Interviewer: A serine sits where a loop turns into a helix on our target, an anti-sigma factor antagonist from Prauserella. The binder is a helical minibinder.

The target sequence is MPVPDPNPSSPHPPSGNAGGVTVNAEQHGDAVALVVTGELDMLSTPKLDEMVTTALRGKPQVLVIDLTGVTFLASAGMAALVSAQQAAGENTTVRVVATGRATARSLQVVGLDEQLPIHPTLDEALAAGR

The starting binder is PTLEEQIAWLEYDIEENTAQYEFQMKEDTEALKIHIRNVTEGTGGLTPAQAIEKGAIIMLMFYLAGQVLKAIIEKKKALKAKREELKRLNQ

A model of the two together, with the target as the first chain:
């Protein structure tokens, strides 16, 4: 049975599953999209990191990290996006899909929107380099 | 927008950014505390290379929180200037 999040400073109600995130990989031609659903925090980002590492082994031209389904993006999640771009190096372009307050706004406040290409939809993120 | 609307938007932004900063600092501090304990007690199952990498990630988390703080400071400075302007216009 899930329990409330004991951390009262969290901006969201507990999801009932500590570290609750789902990451699905989708192949789109020469691009891979990682569709993330749930909360990206210190407990859940290892799952994203693992999926990024796996996707980069295929040396795709583009890696899209789609945060549309992300309801909470903590510091650890933001750091994971930077780490993904660093791991991709010059061989893979990393793009992010984000639109809401939990994701796009938070990334804008920290200034990451200036270094990570952020798109409002997966279709636009996939089309930007093609 | 009117000067009064600009002030209200800035007040809202500052309140929102402050909440984000406080949450990020709490999260970053907890991650650091756990990491230091794991390294000093030999727990957590990390190799030395992995421990260094995780430390770098935590430092990046603190850097990102610092960018939020910078944004707050800049917005508070702008708010002060706009409130002084409004005061002059109402004299």
């Amino acid at each position: 049975m899930p329990v409330p999040d004991p951390n009262p400073s969290s901006p969201h109600p507990p999801s009932g599953n500590a570290g609750g995130v789902t990451v699905n990989a989708e192949q789109h031609g020469d691009a891979v999209a990682l569709v993330v659903t749930g909360e990206l925090d210190m407990l859940s980002t290892p799952k994203l990191d693992e999926m990024v590492t796996t996707a980069l082994r295929g040396k795709p031209q583009v890696l899209v990290i789609d945060l549309t389904g992300v309801t909470f993006l903590a510091s650890a999640g933001m750091a994971a996006l930077v780490s993904a771009q660093q791991a991709a190096g010059e061989n893979t372009t990393v793009r992010v899909v984000a639109t809401g307050r939990a994701t796009a706004r938070s990334l804008q406040v920290v200034g990451l929107d200036e270094q990570l290409p952020i798109h409002p939809t997966l279709d636009e993120a996939l089309a930007a380099g093609r | 927008p009117t000067l009064e609307e600009q002030i209200a938007w800035l007040e809202y932004d500052i309140e929102e950014n402050t909440a984000q900063y406080e949450f990020q600092m709490k999260e970053d501090t907890e991650a650091l505390k756990i990491h230091i304990r794991n390294v000093t007690e030999g727990t957590g199952g990390l190799t030395p290379a992995q421990a260094i990498e995780k430390g770098a990630i935590i430092m990046l988390m603190f850097y990102l929180a610092g960018q939020v703080l910078k944004a707050i400071i800049e917005k508070k400075k702008a708010l002060k200037a706009k409130r002084e302007e409004l005061k002059r216009l109402n004299q």

How do they meet?

Designer: The binder's first helix runs past that serine, the target's S75, and its R101 and R105. The second covers a hydrophobic patch including the target's M78, A79, V82, V110 and L112. All structures and outcomes here are computed, not measured.

Interviewer: Does Q20Y, in the first helix, retain, exceed or fall short of the starting design's predicted binding?

Designer: It exceeds it and becomes the best design so far. Glutamine hydrogen-bonds to the target's S106 backbone and touches V109; tyrosine instead meets F72 and bonds to the L73 backbone. The pose shifts, and the binder's Q24 replaces E27 in bonding to the target's S75 backbone, so the gain may reflect the whole rearrangement.

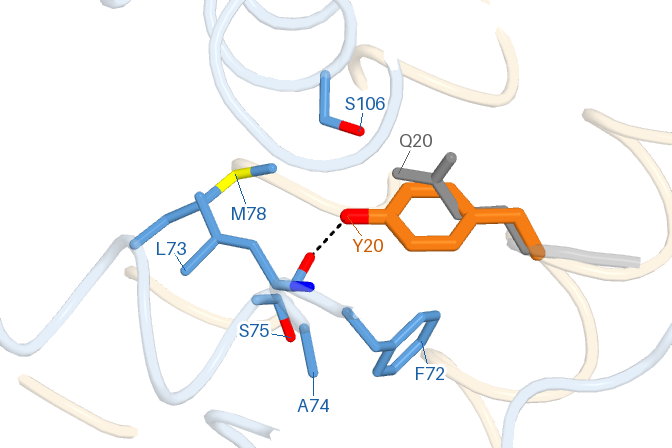
Q20Y near the target's F72, L73 and S106, with the old binder laid onto the new pose, the old side chain gray, the new one orange and target residues blue. Dashes in these pictures mark polar contacts in a single prediction; the discussion ignores those that don't recur across predictions.

Interviewer: Would you expect E15D to bind less well than that?

Designer: No, I expect comparable binding, so we keep glutamate. Neither acid makes a lasting contact with the target.

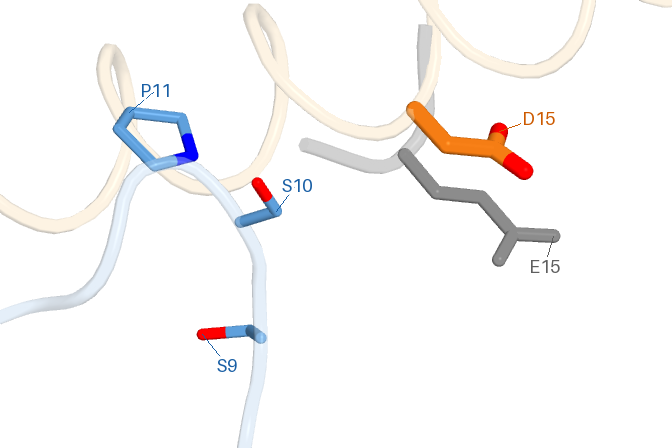
E15D with the target's S9, S10 and P11.

Interviewer: Would F23V make predicted binding worse or better?

Designer: Worse. Phenylalanine rests against the target's P14 and F72, which valine seems too short to reach. The binder's E27 also loses its hold on the target's M42.

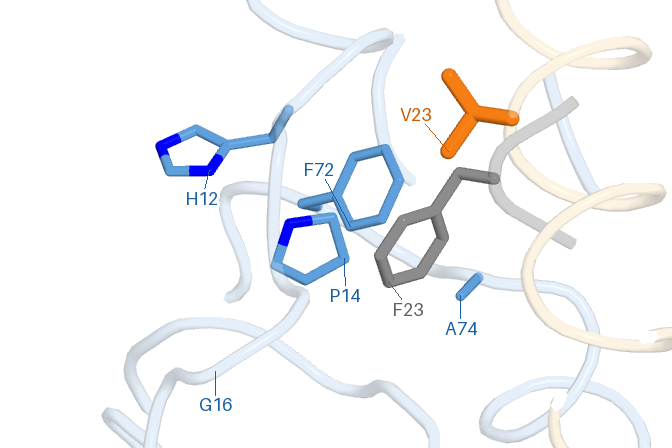
F23V with the target's P14, F72 and A74.

Interviewer: Can L60Y, in the second helix, out-bind the best design so far?

Designer: No, it is predicted to fall short. Both side chains contact the target's A79 and V82, but the binder's L64 loses A79. The larger ring may crowd its neighbor away.

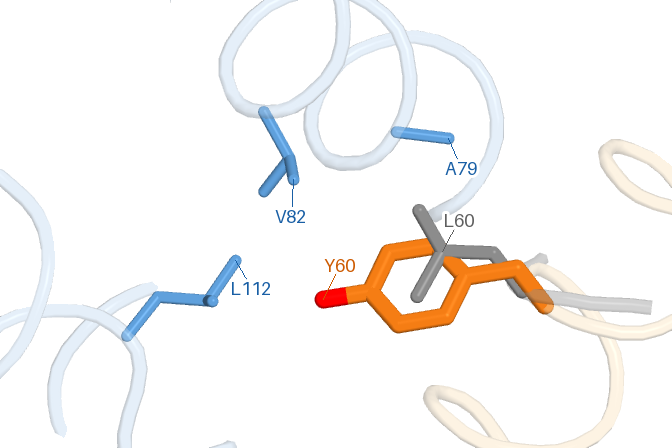
L60Y with the target's A79, V82 and L112.

Interviewer: Where does A31W leave predicted binding?

Designer: It falls short. Alanine and tryptophan both touch the target's M42, so the extra bulk finds no new partner. The contacts don't explain the drop.

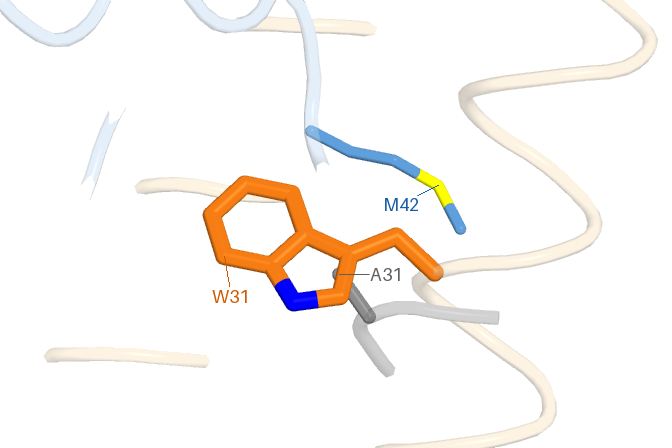
A31W beside the target's M42.

Interviewer: Is weaker binding predicted for V68W?

Designer: No, comparable binding is predicted, and valine stays. It only grazes the target's V109 and V110, while tryptophan lies against S106 and V109. That gain may be offset because the binder's D13 loses its salt bridge to the target's R105, and A31 loses its contact with M42.

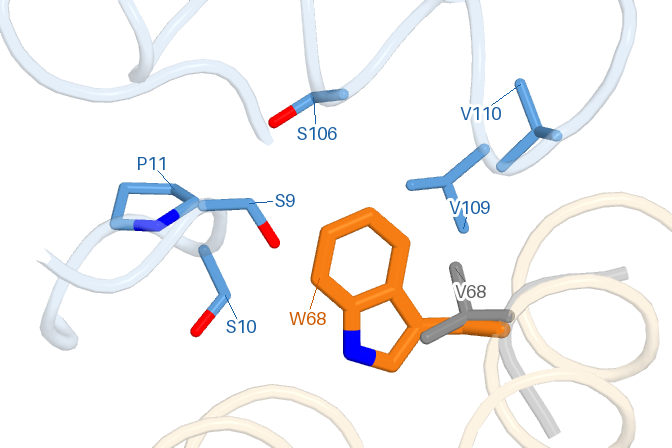
V68W with the target's S106, V109 and V110.

Interviewer: Hypothetically, would Q24D help or hurt?

Designer: It helps in the prediction, and we carry it forward alongside Y20. Both residues hydrogen-bond to the target's S75, including its backbone. A short, negative side chain probably suits the start of a helix, where backbone NH groups lack partners. The binder's F23 also gains the target's D41 and A74, though Y20 loses its bond to L73.

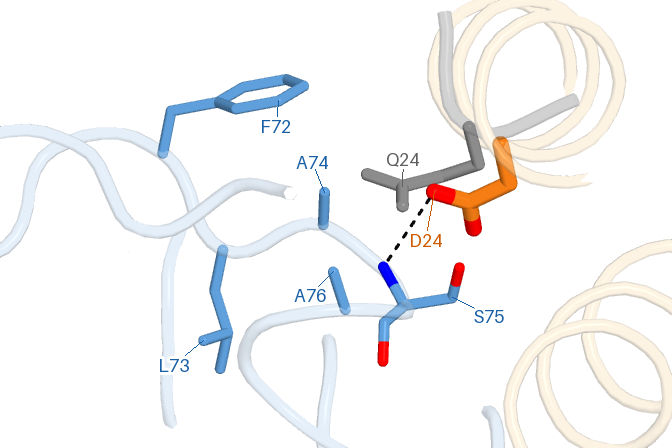
Q24D with the target's A74, S75 and A76.

Interviewer: Can A31P beat that design?

Designer: No, its predicted binding is far weaker. Proline touches the target's M42 more fully than alanine, and the binder's Y20 regains its bond, but F23 loses the target's D41 and A74, and E27 slips off D41. Proline probably distorts the first helix.

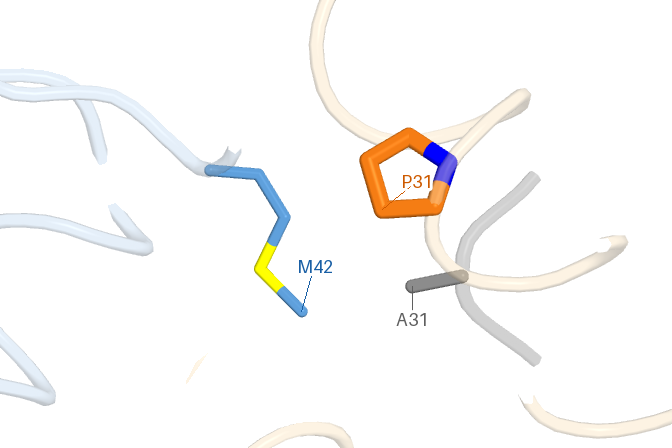
A31P beside the target's M42.

Interviewer: Does M61L retain the predicted binding?

Designer: It falls short. Leucine contacts the target's S75 and A76 just as methionine does, and the binder's L64 gains S75. No lost contact accounts for it, though methionine's flexible chain may fit better.

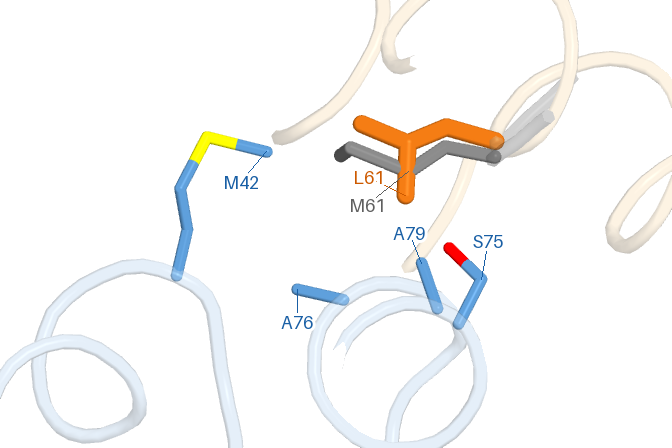
M61L with the target's S75, A76 and A79.

Interviewer: Would you expect Y20Q, restoring glutamine, to weaken binding?

Designer: No, I expect better binding, and it becomes the best design so far. Glutamine keeps tyrosine's contact with the target's F72 and adds a hydrogen bond to the L73 backbone. With D24 present, glutamine seems better able to make that bond, so the preference here apparently depends on the neighbors.

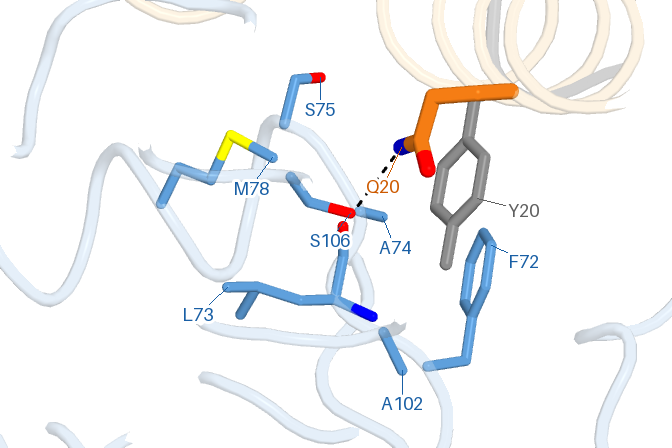
Y20Q with the target's F72, L73 and S106.

Interviewer: Is D24E worse or better in the model?

Designer: Far worse. Glutamate keeps the charge and the bond to the target's S75 backbone, and adds contact with A74. Since the similarly long glutamine also trails aspartate, I infer that the shorter reach gives better geometry.

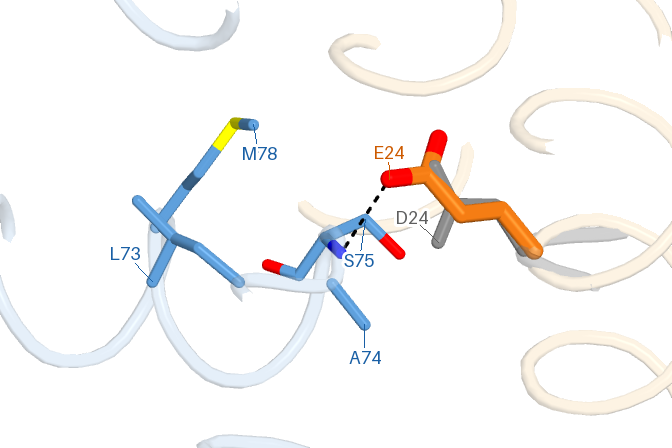
D24E with the target's L73, A74 and S75.

Interviewer: Could E16K be expected to bind more tightly than the best design so far?

Designer: No, it is predicted to fall far short. Glutamate forms a salt bridge with the target's R101. Lysine finds no stable partner and is probably repelled by that arginine.

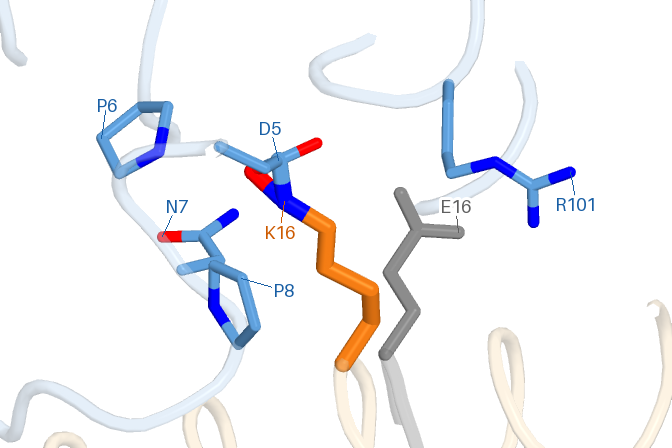
E16K with the target's R101 and residues D5 through P8.

Interviewer: Does L64H match, exceed or fall below the predicted binding we have?

Designer: It falls far below. Leucine nestles among the target's M78, A79, V110 and L112. With histidine, the binder cannot be placed reliably, so I can't describe new contacts. Burying a polar ring in that greasy patch is probably costly.

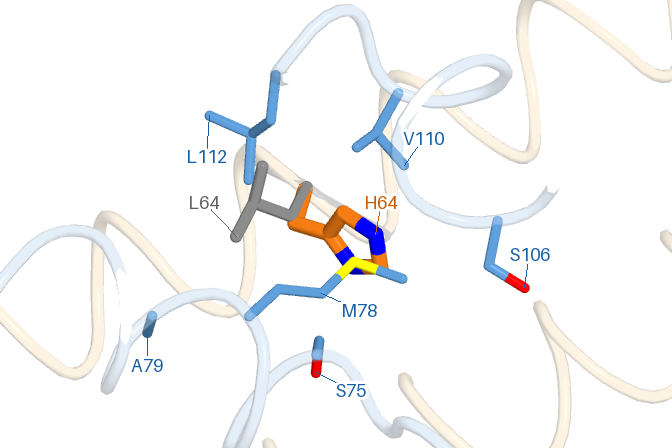
L64H laid onto the earlier design's pose, with the target's M78, A79, V110 and L112.

Interviewer: Is weaker binding expected with I57M?

Designer: No, about the same is expected, and isoleucine stays. It just brushes the target's A79 and S83, while methionine settles against both and A80. Extra contact at this edge seems to add little.

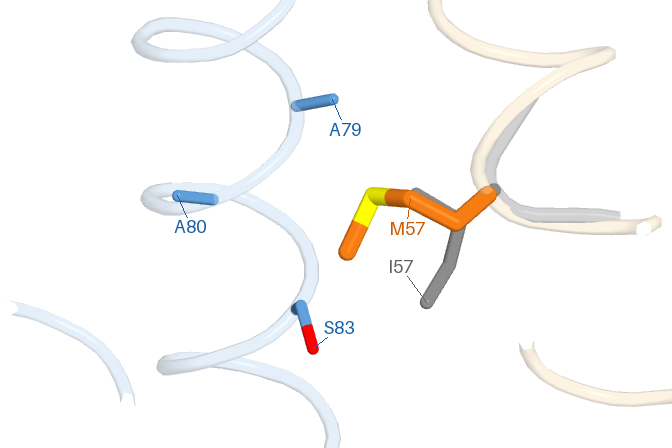
I57M with the target's A79, A80 and S83.

Interviewer: Would M61I make a worse or better binder?

Designer: Far worse, by prediction. Isoleucine keeps methionine's contacts with the target's S75 and A76 and adds A79. As with leucine, branching may spoil the fit, and isoleucine branches closer to the backbone.

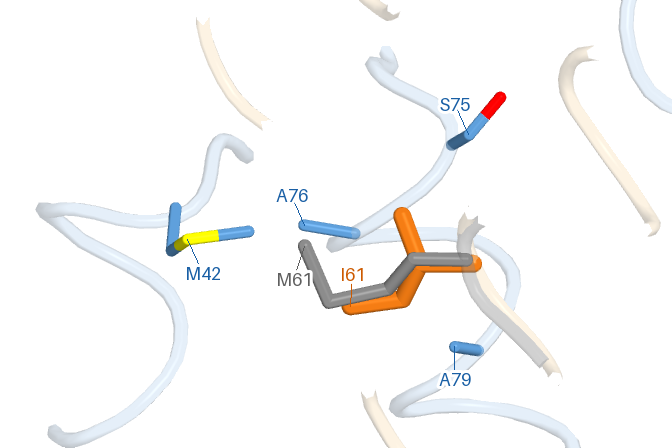
M61I with the target's S75, A76 and A79, the old binder laid onto the new pose.

Interviewer: Can M61L out-bind the best design so far, now that Q20 is back?

Designer: No, it is again predicted to fall short. The contacts with the target's S75 and A76 persist, and the binder's L64 again picks up S75. Methionine is favored in both backgrounds.

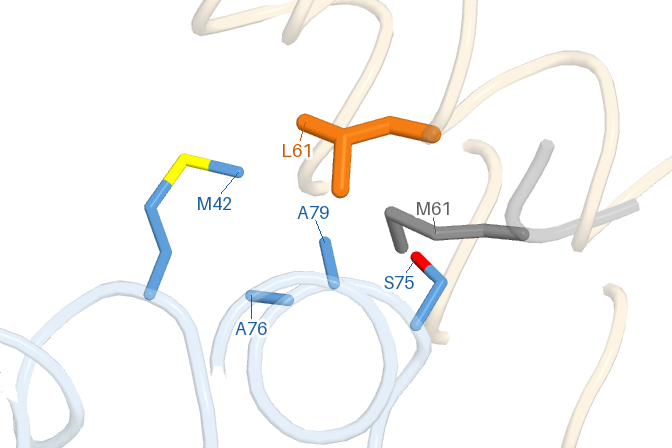
M61L with the target's M42, S75 and A76.

Interviewer: Does Q67K keep, raise or lower predicted binding?

Designer: It keeps it, so glutamine stays. Both lean on the target's V110, probably through their carbon chains, which would make the charged tip matter little.

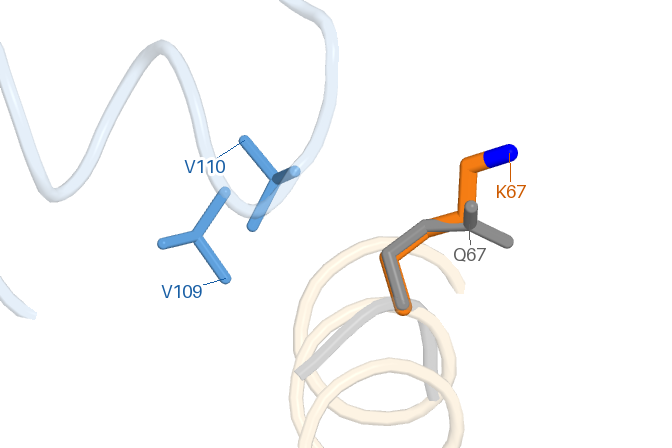
Q67K with the target's V109 and V110.

Interviewer: Which design is best overall?

Designer: The variant from Y20Q, which differs from the start by one mutation, Q24D. It is predicted to bind far better than the starting design, with a confidently modelled interface.

Its sequence is PTLEEQIAWLEYDIEENTAQYEFDMKEDTEALKIHIRNVTEGTGGLTPAQAIEKGAIIMLMFYLAGQVLKAIIEKKKALKAKREELKRLNQ

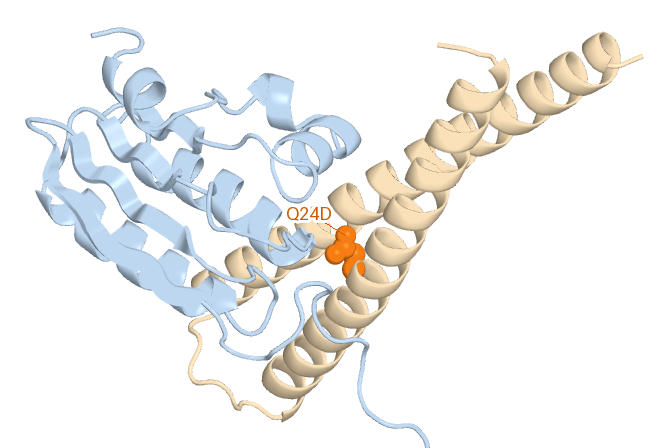
The final complex, with the target pale blue, the binder pale orange and the side chain that differs from the start as orange spheres.

Interviewer: So what does this target want from a binder?

Designer: On the first helix, the predictions favor a short acid, D24, against the backbone of the target's S75, with Q20 bonding to the L73 backbone and the aromatic F23 covering F72 and A74. They favor the acidic E16 opposite the target's R101. The binder's D13 and D28 also contact the target's arginines and S75 respectively, though neither is varied here.

On the second helix, they favor leucines at 60 and 64 on the hydrophobic patch, and an unbranched methionine at 61 over the target's S75 and A76. Binder positions 15, 57, 67 and 68 tolerate the mutations tried, without gain.

The predictions argue against lengthening the side chain at binder position 24, shrinking it at 23, a positive charge at 16, a polar ring at 60 or 64, branching at 61, and proline or tryptophan at 31.